The starting design is a 72-residue minibinder set against a Zn-ribbon domain-containing OB-fold protein from Actinomycetes. All structures and binding effects described here come from computation rather than measurement.

Target: MSQSDFLPPERPGTAPYWDATRSRRLLLQRCRACGQLIHHPREACPHCLAQDFVWEESTGRGSVHAVSVHHRPFEVMTTQDCPYVVAFVDLDDGVRFLSDIVGPDRETAAVGDRVRLVWKPVAGGCHLPLFELDR

Starting design: GHFAYELSKKELNKALRDAKYYLEAEGEDFEDYELVDAYGFPNGVVALLFYNKKEGSHKLLVFPLEDDDDNQ

The binder lays three strands across the target. Y39 and F41 on the first, V45, A47 and L49 on the second, and L60 and V62 on the third cover a largely hydrophobic surface including target F74, V86, F88 and L98. The binder's N-terminal loop places F3 against target Y17 and W18, while its E6 and D37 form salt bridges with target R42 and R96.

## Candidate 1

D37E is superior to the starting design by the score. On the first strand, glutamate keeps aspartate's contact with target F88 and its salt bridge to R96. The extra methylene may let the charges meet more comfortably. This becomes the running best.

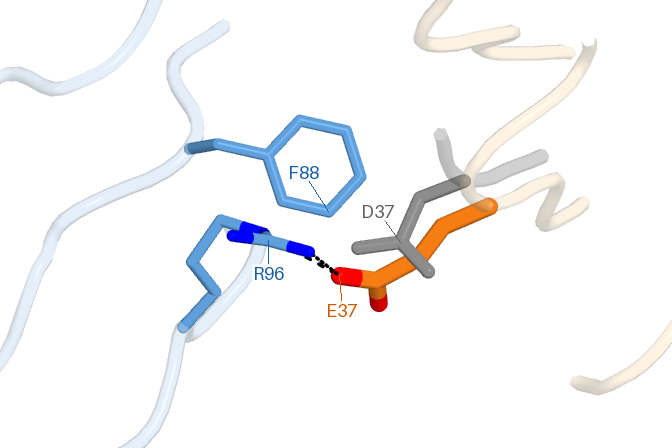
Binder D37E beside target F88 and R96, with the old side chain gray, the new one orange and target residues blue. Each close-up shows one of several predicted models, with close polar atoms joined by dashes; the text goes by what most predictions agree on, which may be fewer bonds.

## Candidate 2

The predicted effect of P42T+N43D is positive. In this loop, threonine rests against target F6, which proline only grazed. Aspartate trades contact with target V76 for M77 and a hydrogen bond to Y84, despite the nearby negative charge of D100. Either mutation could be responsible, and both are carried forward.

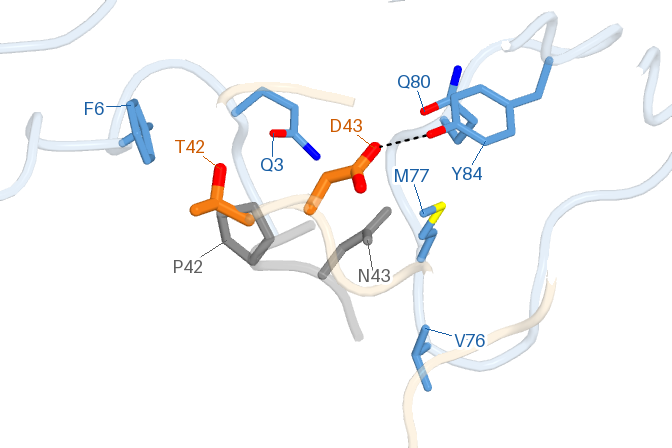
Binder P42T+N43D with target Q3, F6, V76, M77, Q80 and Y84.

## Candidate 3

Y39N+V45T+L49I is strongly disfavored by the calculation, which cannot place the binder reliably. Y39 had covered target H39, H40, F88 and L98; V45 met F74, M77 and Y84; L49 met H65, F88 and R96. Removing a ring, adding polarity and shifting a branch point could each disturb this packing. All are dropped.

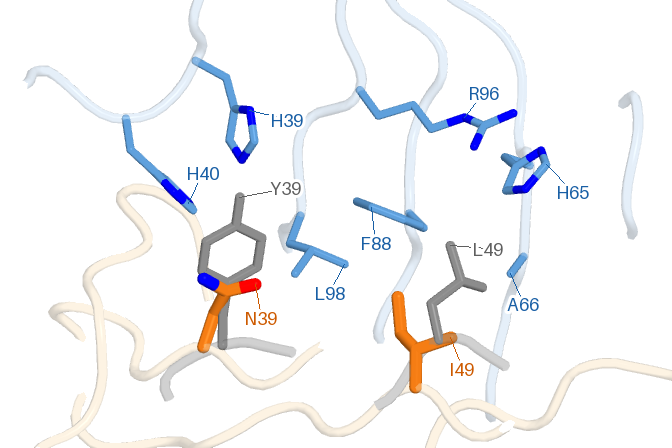
Binder Y39N+L49I with target H39, H40, H65, A66, F88, R96 and L98.

## Candidate 4

G1L is expected to hurt badly. The terminal glycine hydrogen-bonds through its backbone to target Y84 and D100. Leucine touches target V86 and D100 but loses the Y84 bond, and binder F41 loses contact with target V86 and S99. A bulky side chain seems to crowd this corner, so glycine stays.

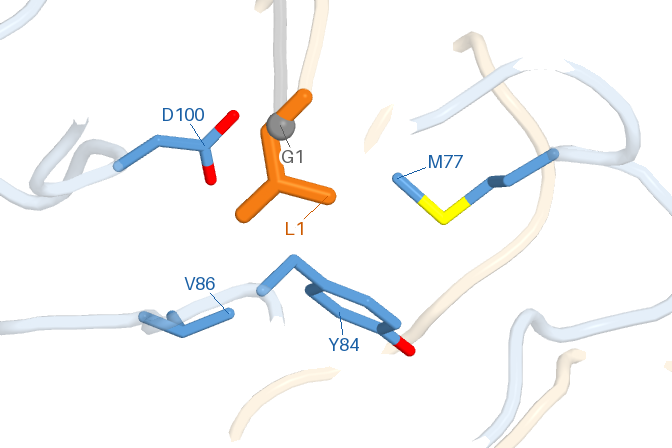
Binder G1L with target M77, Y84, V86 and D100.

## Candidate 5

With E37Q, the design is less likely to bind, by the model. Glutamine still lies against target F88, but its neutral amide cannot keep the salt bridge to R96. That probably matters because no other binder acid pairs with this arginine here. E37 is retained.

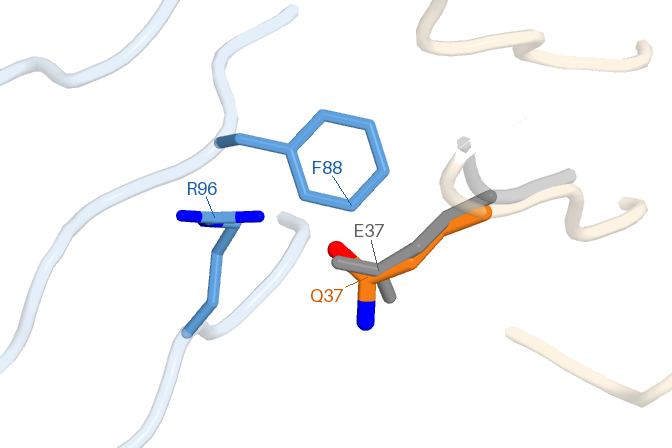
Binder E37Q beside target F88 and R96.

## Candidate 6

L60I+V62T is far inferior by the score and yields no dependable binding arrangement. On the third strand, L60 had spanned target A66 to S68 and V86 to F88, while V62 met H70, F74 and V86. Both replacements preserve size, suggesting sensitivity to shape or polarity. Neither is kept.

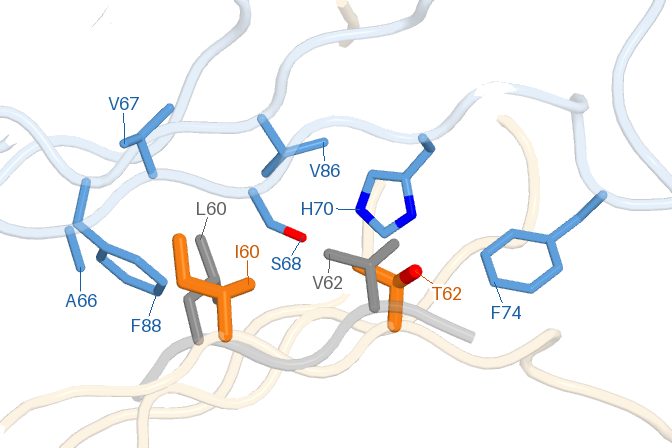
Binder L60I+V62T with target A66, V67, S68, H70, F74, V86 and F88.

## Candidate 7

For L49E, the predicted effect is strongly negative, with the binder's position left uncertain. Leucine sits among target H65, F88 and R96. Although the arginine might seem to invite an acid, a carboxylate would probably be costly to bury beside F88. Leucine remains.

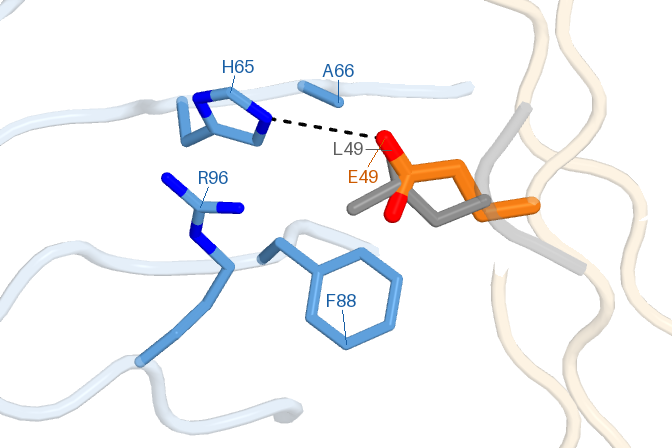
Binder L49E with target H65, A66, F88 and R96.

## Candidate 8

The calculation disfavors D43N+H58E. Asparagine escapes the repulsion from target D100, but loses the Y84 hydrogen bond and only brushes V76, M77 and Q80. On the third strand, glutamate preserves histidine's contact with target H65 and adds a hydrogen bond, while neighboring binder L49 loses touch with that residue. The losses apparently outweigh the gains, and the pair is discarded.

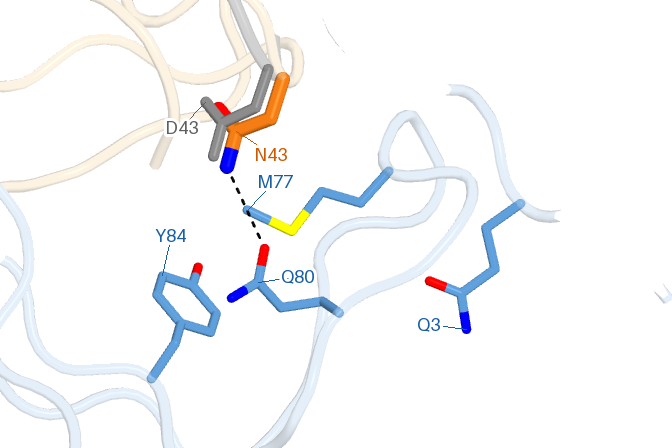
Binder D43N with target Q3, M77, Q80 and Y84.

## Candidate 9

F63W is inferior by the score. This third-strand phenylalanine only skims target F74, and the larger tryptophan finds no lasting partner on the target. The contacts do little to explain the decline. F63 stays.

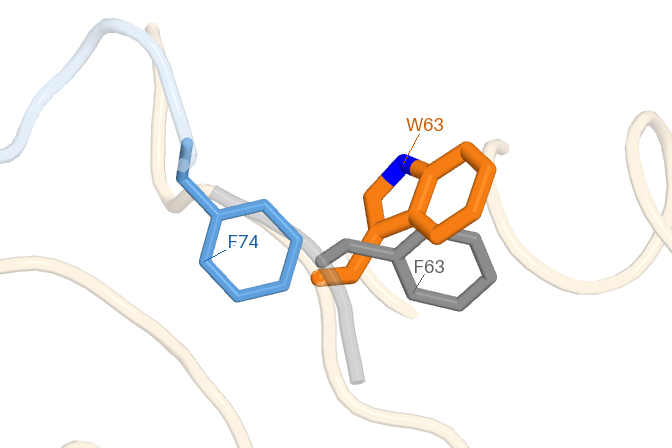
Binder F63W near target F74.

## Candidate 10

V62S is expected to hurt. Serine gains hydrogen bonds to target S68 and H70 but gives up valine's contacts with F74 and V86. Hydrophobic coverage appears more valuable here than polar bonds that must compete with water, and valine is kept.

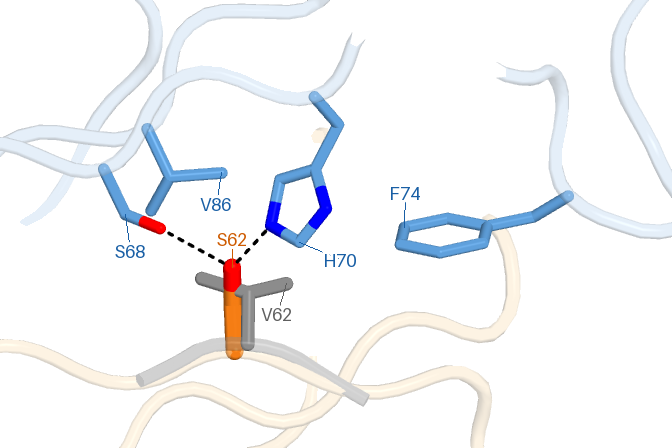
Binder V62S with target S68, H70, F74 and V86.

## Candidate 11

E6Q+L60I makes binding much less likely, by the model, and no reliable placement emerges. Glutamine removes the charge that paired with target R42, and isoleucine reshapes the side chain lying across V67, V86 and F88. L60I has now accompanied two large declines, which casts suspicion on it without isolating it. Both mutations are dropped.

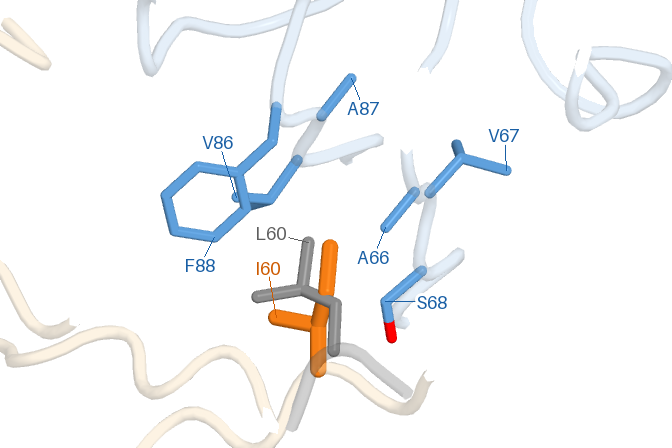
Binder L60I with target A66, V67, S68, V86, A87 and F88.

## Candidate 12

F3V+D43P+L60P has a large negative predicted effect. V3 touches target F6 and W18 but loses Y17 and P41, and P43 gives up M77 and the Y84 hydrogen bond. P60 retains target A66, V67 and F88 while losing S68, V86 and A87; lacking a backbone NH, it may also distort its strand. The running best is unchanged.

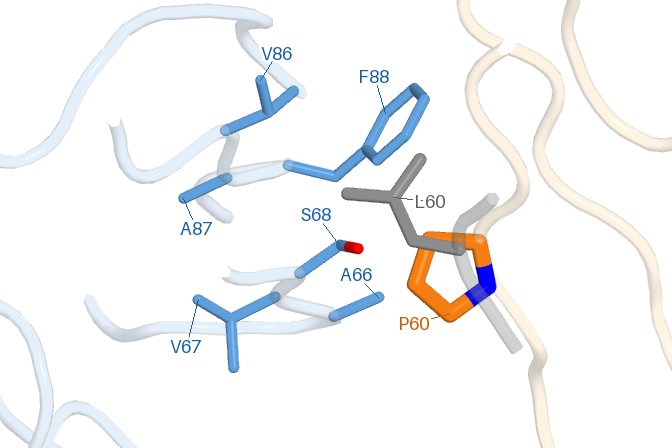
Binder L60P with target A66, V67, S68, V86, A87 and F88.

## Candidate 13

H2L+A4P+V36E is favored by the calculation. L2 keeps histidine's contacts with target Q3 and L128. P4 settles against target L98, which alanine hardly reached, and may stiffen the N-terminal loop. On the first strand, E36 turns a marginal contact with target R96 into a salt bridge. Their contributions cannot be separated, and all three enter the running best.

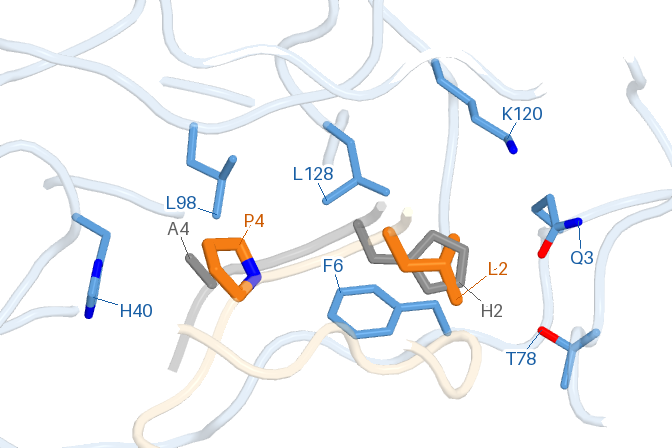
Binder H2L+A4P with target Q3, F6, H40, T78, L98, K120 and L128.

## Candidate 14

By the score, E6V+F41Y+L49V is greatly inferior, and the model finds no convincing arrangement. V6 cannot form the salt bridge to target R42, Y41 brings a hydroxyl toward hydrophobic V86 and L98, and V49 has less reach toward H65, F88 and R96. Any of these could contribute, and none is adopted.

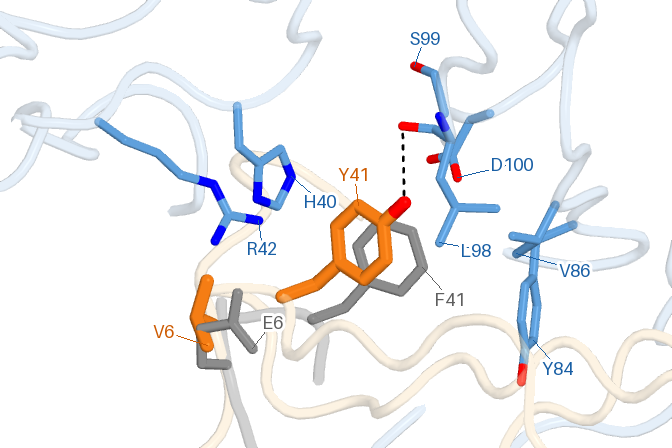
Binder E6V+F41Y with target H40, R42, Y84, V86, L98, S99 and D100.

## Candidate 15

F41M is expected to help. Methionine keeps the first strand's contact with target L98 but loses V86, while binder F3 gains target H40. A flexible hydrophobic chain may fit more easily than a rigid ring, though the contacts alone do not explain the gain. M41 is carried forward.

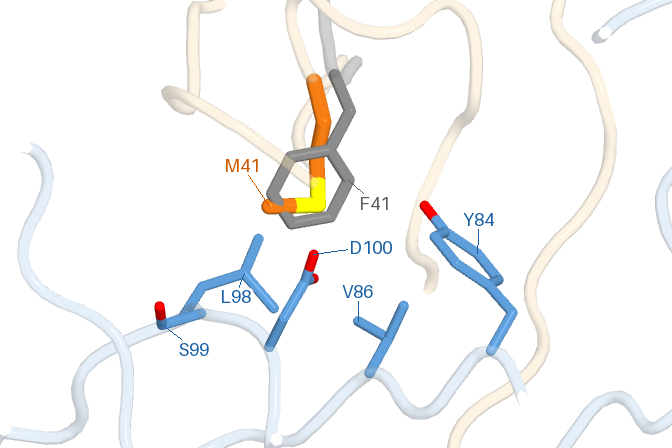
Binder F41M with target Y84, V86, L98, S99 and D100.

## Candidate 16

E37R+D68Q leaves the predicted binding essentially unchanged. Arginine lies against target F88 and R96, replacing a salt bridge with neighboring positive charges. In the C-terminal tail, Q68 reaches target V76 and hydrogen-bonds to E75, where aspartate had no stable contact. These effects may cancel, or binder E36 may now satisfy target R96 sufficiently. The running best stands.

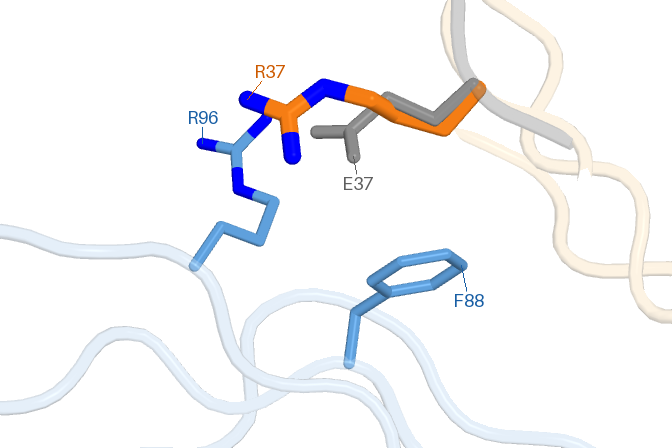
Binder E37R beside target F88 and R96.

## What the target asks of a binder

The overall best is candidate 15, which carries H2L+A4P+V36E+D37E+F41M+P42T+N43D. It is far superior to the start by the score, with a confidently modelled interface.

Final design: GLFPYELSKKELNKALRDAKYYLEAEGEDFEDYELEEAYGMTDGVVALLFYNKKEGSHKLLVFPLEDDDDNQ

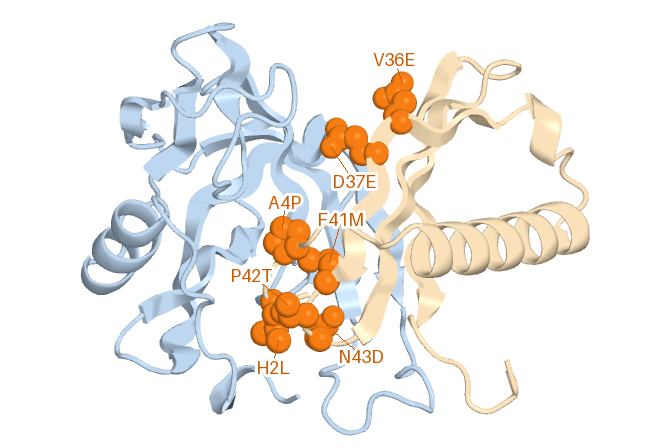
The final complex, with the target pale blue, the binder pale orange and side chains differing from the start as orange spheres.

The predictions favor a hydrophobic strand face over target F74, V86, F88 and L98: leucine at binder positions 49 and 60, valine at 45 and 62, tyrosine at 39, and methionine over phenylalanine at 41. They also favor a bare glycine at position 1, with F3 against target Y17 and W18. Around this core, the best model has binder E6 paired with target R42, binder E36 and E37 with target R96, and binder D43 hydrogen-bonded to target Y84. Support for binder positions 3, 6, 36, 39, 43, 45 and 60 comes only from combined mutations.

The calculations argue against extra bulk at binder positions 1 and 63, an acid at 49, serine at 62, and leaving target R96 without an acidic partner. Even similar-sized substitutions in the core deserve caution, and a new hydrogen bond is not predicted to repay lost hydrophobic packing at position 62.